Target: regulatory protein RecX from Solirubrobacterales, possibly a single domain of it: MRRTLGDKRVEPEIVEQVVEELLDGGYLDDARYALRFAEDRRRLDSWGSDRIERRLRALGVEGDRIAAAVAEQNSDDERAAALELLERRFPRLPETPQERDRALGMLVRKGYGLELAYDVLRRRAGVSELD

Starting nanobody (VHH), numbered sequentially along the chain: QVQLVESGGGLVQAEGSLRLSCLVSGDSFNFLAMGWYRQAPGKQREFVARIFFFGGTSYADSVRGRFTISKDNSKKTLYLQMGSLQPEDTAVYYCRLDYRDTYWGQGTQVTVSS

All structures and outcomes here are computed rather than measured, with each edit judged by how a structure prediction model scores the interface.

## Mutant 1: F53Q

F53Q is expected to be a much weaker binder than the starting design. The nanobody's Phe53, in CDR2, lies against RecX's Leu104, Leu114 and Tyr118, and its backbone hydrogen-bonds to RecX's Asp101. With glutamine, the model finds no reliable binding arrangement. A polar amide is probably a poor substitute for a ring on this hydrophobic surface.

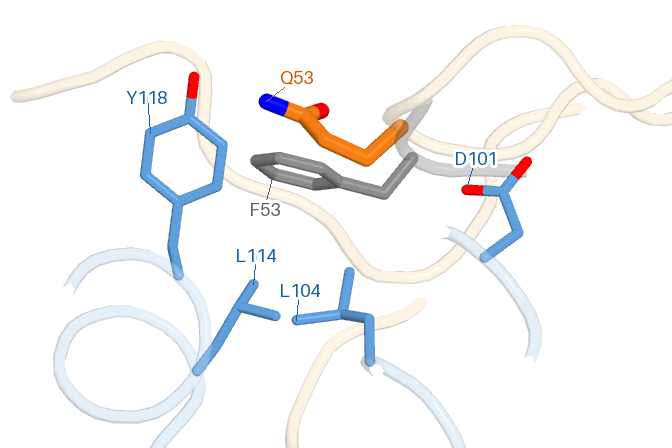
F53Q near RecX's Asp101, Leu104, Leu114 and Tyr118, with the old side chain gray, the new one orange and target residues blue. In every panel, a dashed line is a polar contact in that particular model; the text counts only contacts that most of the models share.

## Mutant 2: L32F

L32F underperforms badly in silico. Leu32 in CDR1 rests on a RecX helix at Leu104, Gly105 and Val108, and the phenylalanine version cannot be docked with confidence. Glycine leaves a shallow hollow on a helix face, and a rigid ring may be too bulky for it.

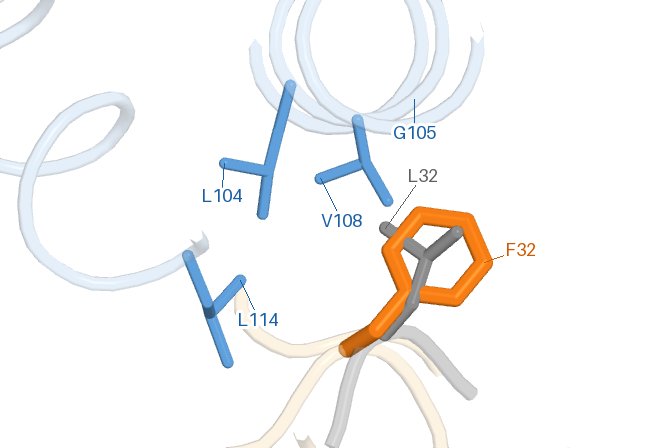
L32F with RecX's Leu104, Gly105, Val108 and Leu114.

## Mutant 3: D101G

D101G, in the nanobody's CDR3, is predicted to be severely damaging. This aspartate has no consistent contact with RecX in the starting design, yet the predicted complex becomes unreliable without it. The contacts do not explain that, though a glycine could plausibly make the loop too floppy.

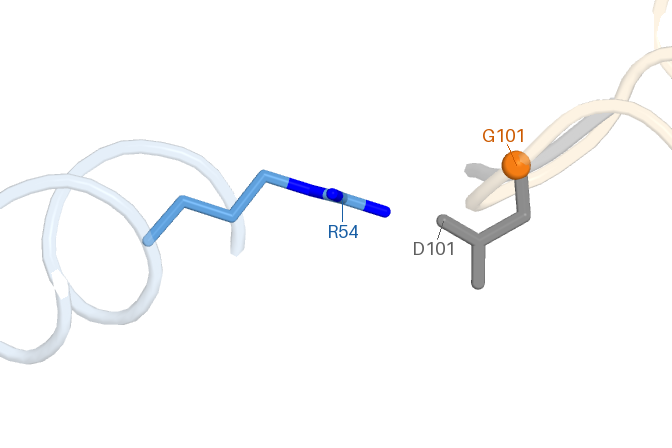
D101G laid onto the earlier design's pose, near RecX's Arg54.

## Mutant 4: R100K

R100K is predicted to be tolerated, scoring about level with the starting design. The nanobody's Arg100, in CDR3, forms a salt bridge with RecX's Asp50, and lysine forms one too. Either positive group appears to serve for this pairing. With nothing gained, the starting design remains the current lead.

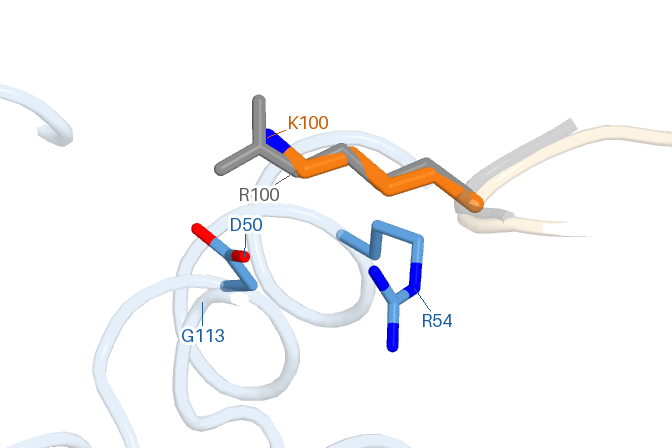
R100K with RecX's Asp50, Arg54 and Gly113.

## Mutant 5: F54W

By the score, F54W is far inferior to the current lead. Phe54 in CDR2 nestles among RecX's Pro97, Arg100, Asp101, Leu104, Tyr118 and Leu121, with a backbone hydrogen bond to that same Asp101. Tryptophan leaves the model unsure where the nanobody sits. The pocket likely fits a phenyl ring closely and cannot take the larger indole.

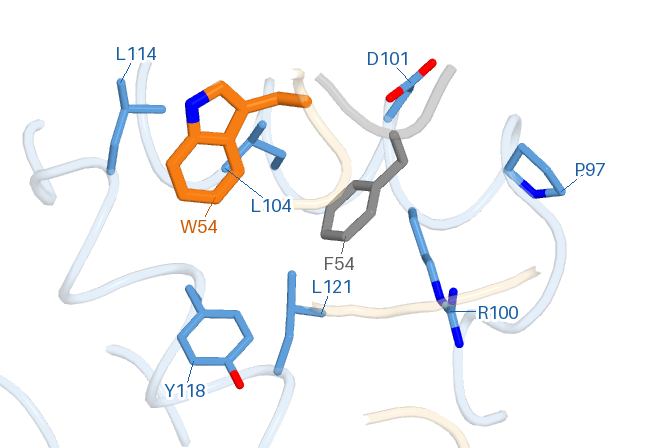
F54W among RecX's Pro97, Arg100, Asp101, Leu104, Tyr118 and Leu121.

## Mutant 6: F31Y

F31Y outperforms the starting design in silico and becomes the current lead. Position 31, in CDR1, only grazes RecX's Leu114 with either ring. Elsewhere, the nanobody's Asn30 now settles against Leu114, while Gly56 loses its backbone hydrogen bond to RecX's Asp101. The hydroxyl has no evident partner on the target, so the benefit may come indirectly, through how CDR1 sits.

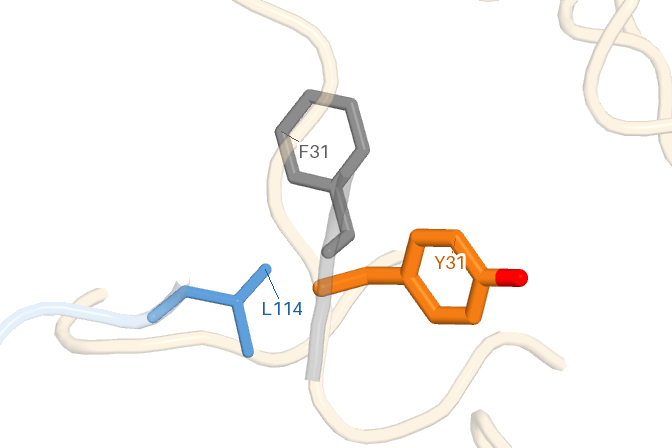
F31Y beside RecX's Leu114.

## Mutant 7: L32A

L32A is expected to bind far more weakly than the current lead. The model no longer settles on a placement, presumably because a methyl group cannot cover RecX's Leu104, Gly105 and Val108 as leucine does. Taken with L32F, this suggests a site that is particular about size in both directions.

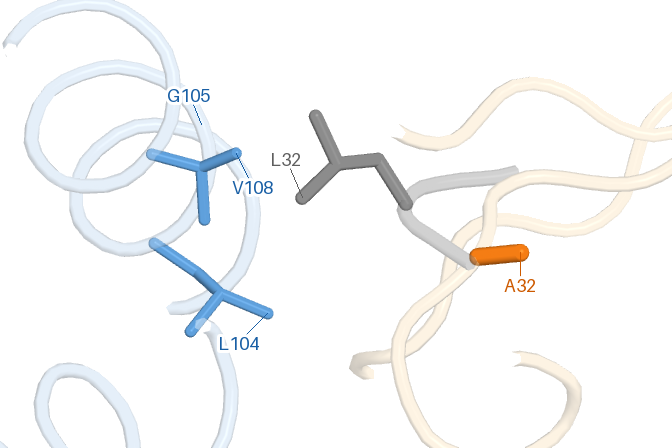
L32A laid onto the earlier design's pose, with RecX's Leu104, Gly105 and Val108.

## Mutant 8: F53L

F53L is predicted to be highly damaging. Leucine keeps this CDR2 position hydrophobic, but no trustworthy complex emerges. Greasiness alone therefore seems insufficient: spanning RecX's Leu104, Leu114 and Tyr118 may take the reach and flat face of a ring, which both leucine and glutamine lack.

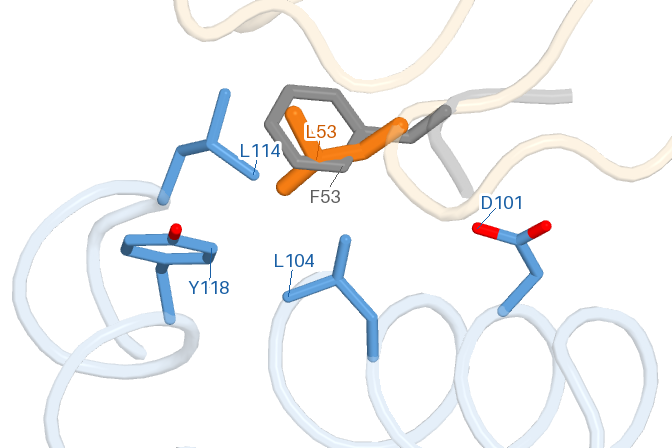
F53L with RecX's Asp101, Leu104, Leu114 and Tyr118.

## Mutant 9: N30D

N30D underperforms the current lead in silico. The CDR1 residue leans on RecX's Leu114 as either asparagine or aspartate, so the contacts offer no clear explanation. Since the two have nearly the same shape, the likely cost is holding a negative charge next to a nonpolar side chain.

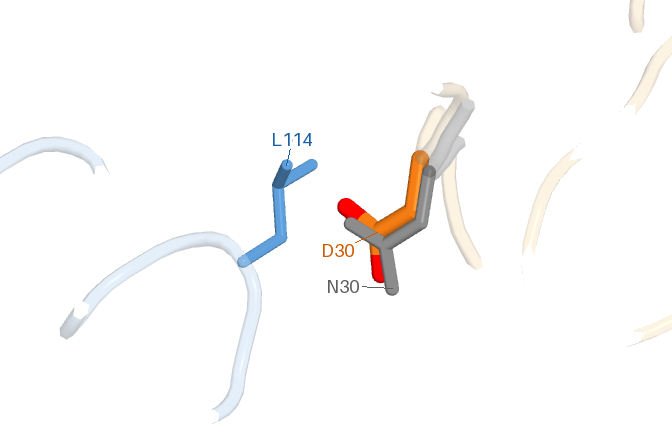
N30D beside RecX's Leu114.

## Mutant 10: L32E

The score rates L32E as far inferior. Glutamate brings a carboxylate to the spot where leucine covers RecX's Leu104, Gly105 and Val108, and the docking becomes uncertain. Stripping water from a charged group is expensive, and those nonpolar residues have little to offer in return.

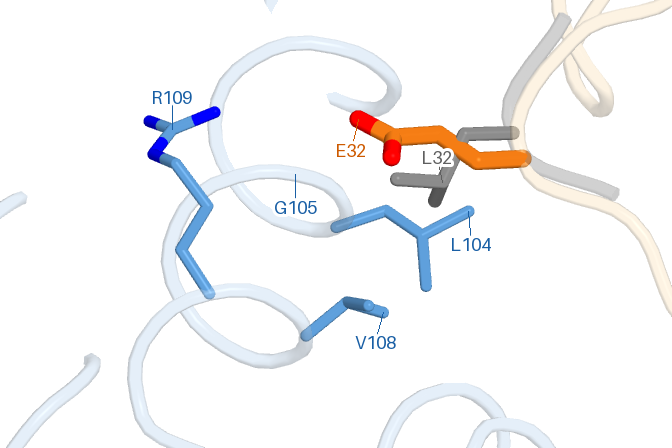
L32E with RecX's Leu104, Gly105, Val108 and Arg109.

## Mutant 11: Y31R

With Y31R, the nanobody is expected to be a much weaker binder. Tyr31 only brushes RecX's Leu114, so direct contacts do not account for the model losing confidence in the whole complex. The ring may help hold CDR1 in shape, a job that a long, flexible, charged side chain would do poorly.

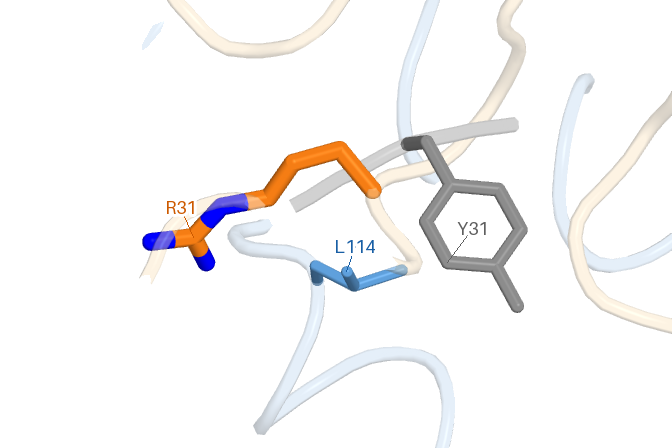
Y31R near RecX's Leu114.

## Mutant 12: Y99Q

Y99Q falls far below the current lead in silico. Tyr99 in CDR3 lies against RecX's Val108 and Leu114 and hydrogen-bonds to the backbone of Leu114. With glutamine there is no dependable binding mode. An amide can form hydrogen bonds, but it probably cannot match tyrosine's combination of reach and broad nonpolar surface.

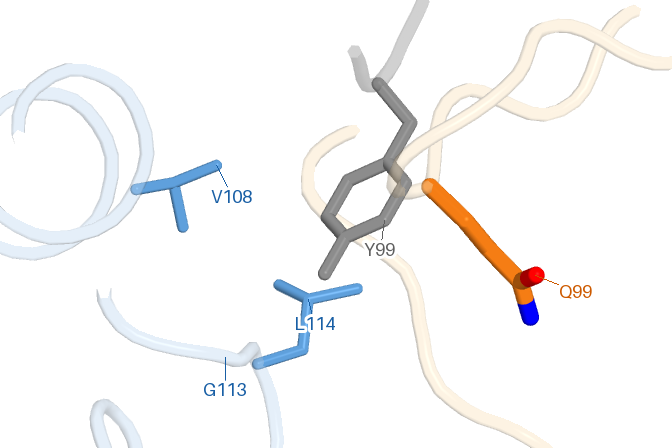
Y99Q with RecX's Val108, Gly113 and Leu114.

## Mutant 13: F54Y

F54Y is predicted to be very damaging. It adds only a hydroxyl to the CDR2 ring enclosed by RecX's Pro97, Leu104, Tyr118, Leu121 and their neighbours, yet the model cannot place the nanobody convincingly. As with tryptophan, the pocket seems to have no room for a larger ring or no partner for its polar group.

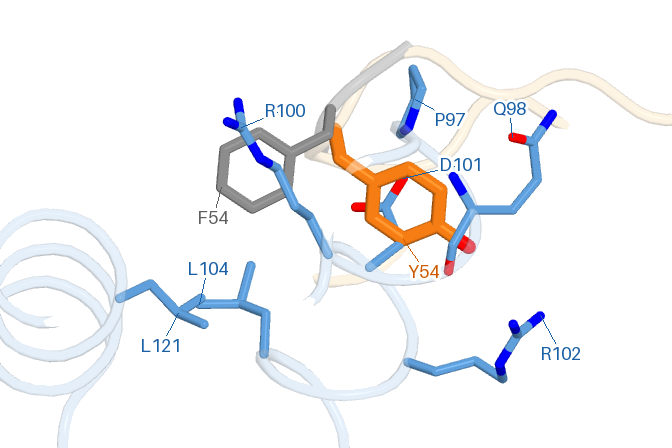
F54Y laid onto the earlier design's pose, with RecX's Pro97, Arg100, Asp101, Leu104 and Leu121.

## Mutant 14: Y31I

Y31I is inferior to the current lead by the score. Isoleucine, like tyrosine, makes only glancing contact with RecX's Leu114. Elsewhere, the nanobody's Phe54 reaches RecX's Leu130 and Gly56 regains its backbone hydrogen bond to RecX's Asp101, while the nanobody's Arg100 stops pressing against Asp50. These mixed changes give no clear cause. Isoleucine is less harmful than arginine, consistent with a position that prefers an uncharged side chain, ideally tyrosine.

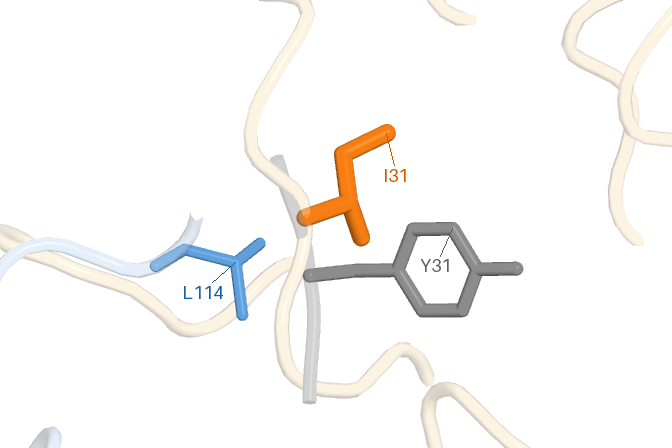
Y31I beside RecX's Leu114.

## Mutant 15: G56S

G56S is expected to be a stronger binder, and it joins F31Y in the current lead. Gly56 in CDR2 only skims RecX's Pro97 and Asp101. Serine sits against Pro97 and Gln98 and hydrogen-bonds to that aspartate through both backbone and side chain, while the nanobody's Phe54 gains contact with RecX's Leu130. A small hydroxyl is a natural partner for a carboxylate, and it probably helps pin the loop in place.

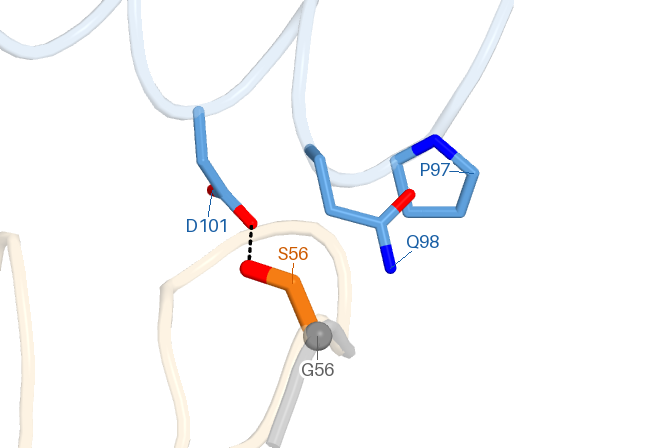
G56S with RecX's Pro97, Gln98 and Asp101.

## Mutant 16: G55P

G55P underperforms the current lead by a wide margin in silico. Gly55 in CDR2 has only a faint contact with RecX's Asp101, and proline keeps no lasting contact with the target. The nanobody shifts, Ser56 loses its hydrogen bonds to that aspartate, and Phe54 leaves RecX's Leu130. Proline restricts the backbone and lacks an amide hydrogen, so it likely distorts the turn that presents its neighbours.

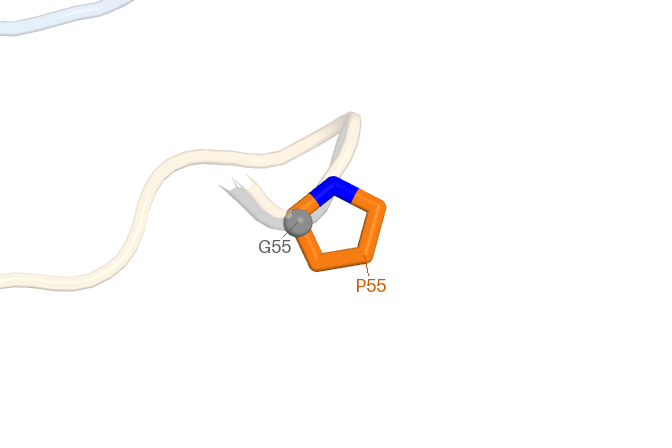
G55P with the old binder laid onto the new pose, where no target residue is close enough to be drawn.

## Mutant 17: F53I

Predicted binding is much weaker with F53I. Isoleucine keeps the backbone hydrogen bond to RecX's Asp101 and the contact with Tyr118, but loses Leu104 and Leu114. The nanobody's Asn30 also comes off Leu114, and its Arg100 moves away from RecX's Arg54. Gly55 gains a backbone hydrogen bond to RecX's Asp101 and Ser56 presses closer to it, without making up the deficit. Again, a side chain without a ring seems unable to span the hydrophobic patch.

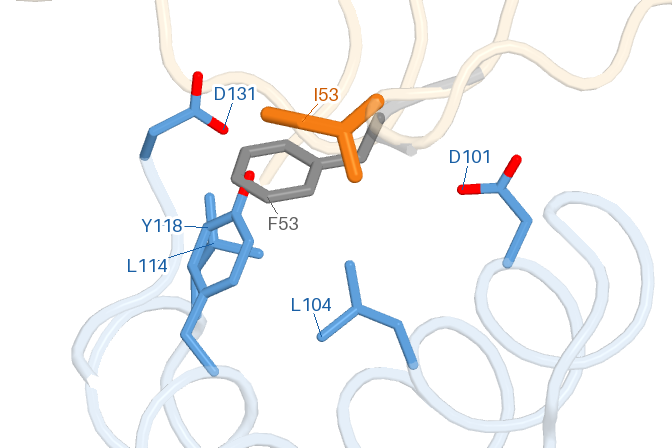
F53I with RecX's Asp101, Leu104, Leu114, Tyr118 and Asp131.

## Mutant 18: R100Y

R100Y is predicted to be advantageous and is carried forward. In the current lead, the nanobody's Arg100 forms a salt bridge with RecX's Asp50 but also lies against the positively charged Arg54. Tyrosine stays in contact with both, hydrogen-bonds to Asp50, and reaches RecX's Val108, touching it and hydrogen-bonding to its backbone. The gain plausibly comes from relieving charge repulsion while adding contact. Lysine, which kept the positive charge, gave no such benefit earlier.

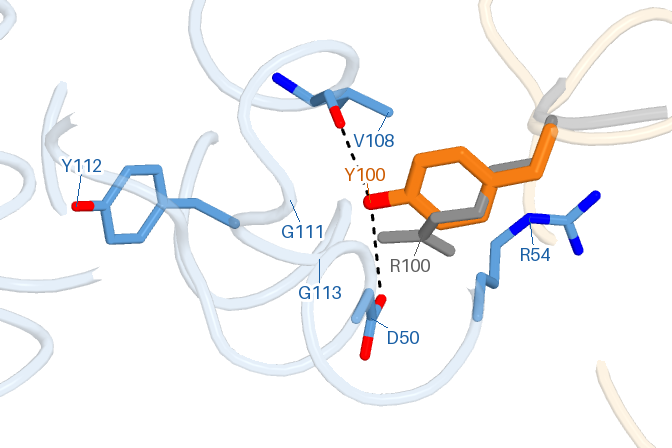
R100Y with RecX's Asp50, Arg54, Val108, Gly111, Tyr112 and Gly113.

## What RecX wants from a binder

The best design is F31Y+G56S+R100Y, which has a confidently predicted interface and is far superior to the starting design by the score.

Final sequence: QVQLVESGGGLVQAEGSLRLSCLVSGDSFNYLAMGWYRQAPGKQREFVARIFFFGSTSYADSVRGRFTISKDNSKKTLYLQMGSLQPEDTAVYYCRLDYYDTYWGQGTQVTVSS

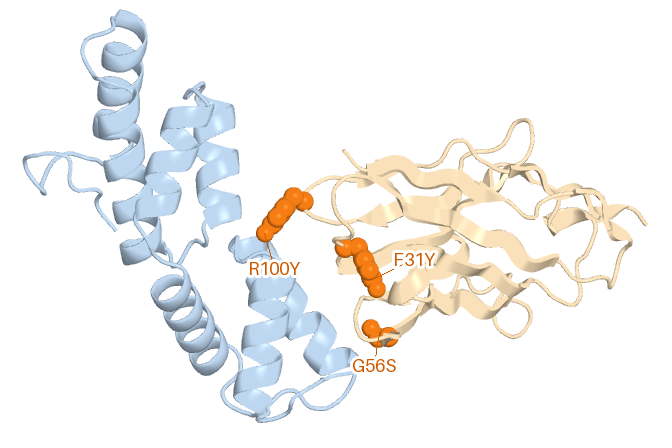
The final complex, with RecX pale blue, the nanobody pale orange and the side chains that differ from the start as orange spheres.

The predictions favor a closely fitted hydrophobic core. The nanobody's Phe54 fills the pocket between RecX's Pro97, Leu104, Tyr118 and Leu121, and Phe53 spans Leu104, Leu114 and Tyr118. Leu32 covers the helix at Gly105, while Tyr99 lies on Val108 and Leu114 and bonds to the target's backbone. Every replacement tried at these positions is predicted to be severely damaging, including conservative ones.

Around that core, the model prefers neutral side chains that can hydrogen-bond. Ser56 joins the CDR2 backbone in gripping RecX's Asp101, and Tyr100 suits the mixed charges of Asp50 and Arg54 better than arginine. Tyrosine is also the best residue tried at position 31, despite its minimal contact. The nanobody's Asp101 is worth keeping: it forms a salt bridge with RecX's Arg54 in the final model, although that contact was not evident at the start.

The predictions argue against charged residues at nanobody positions 30, 31 and 32, a larger or smaller side chain at 32, loss of the ring at 53 or 99, an enlarged ring at 54, proline at 55 and glycine at 101.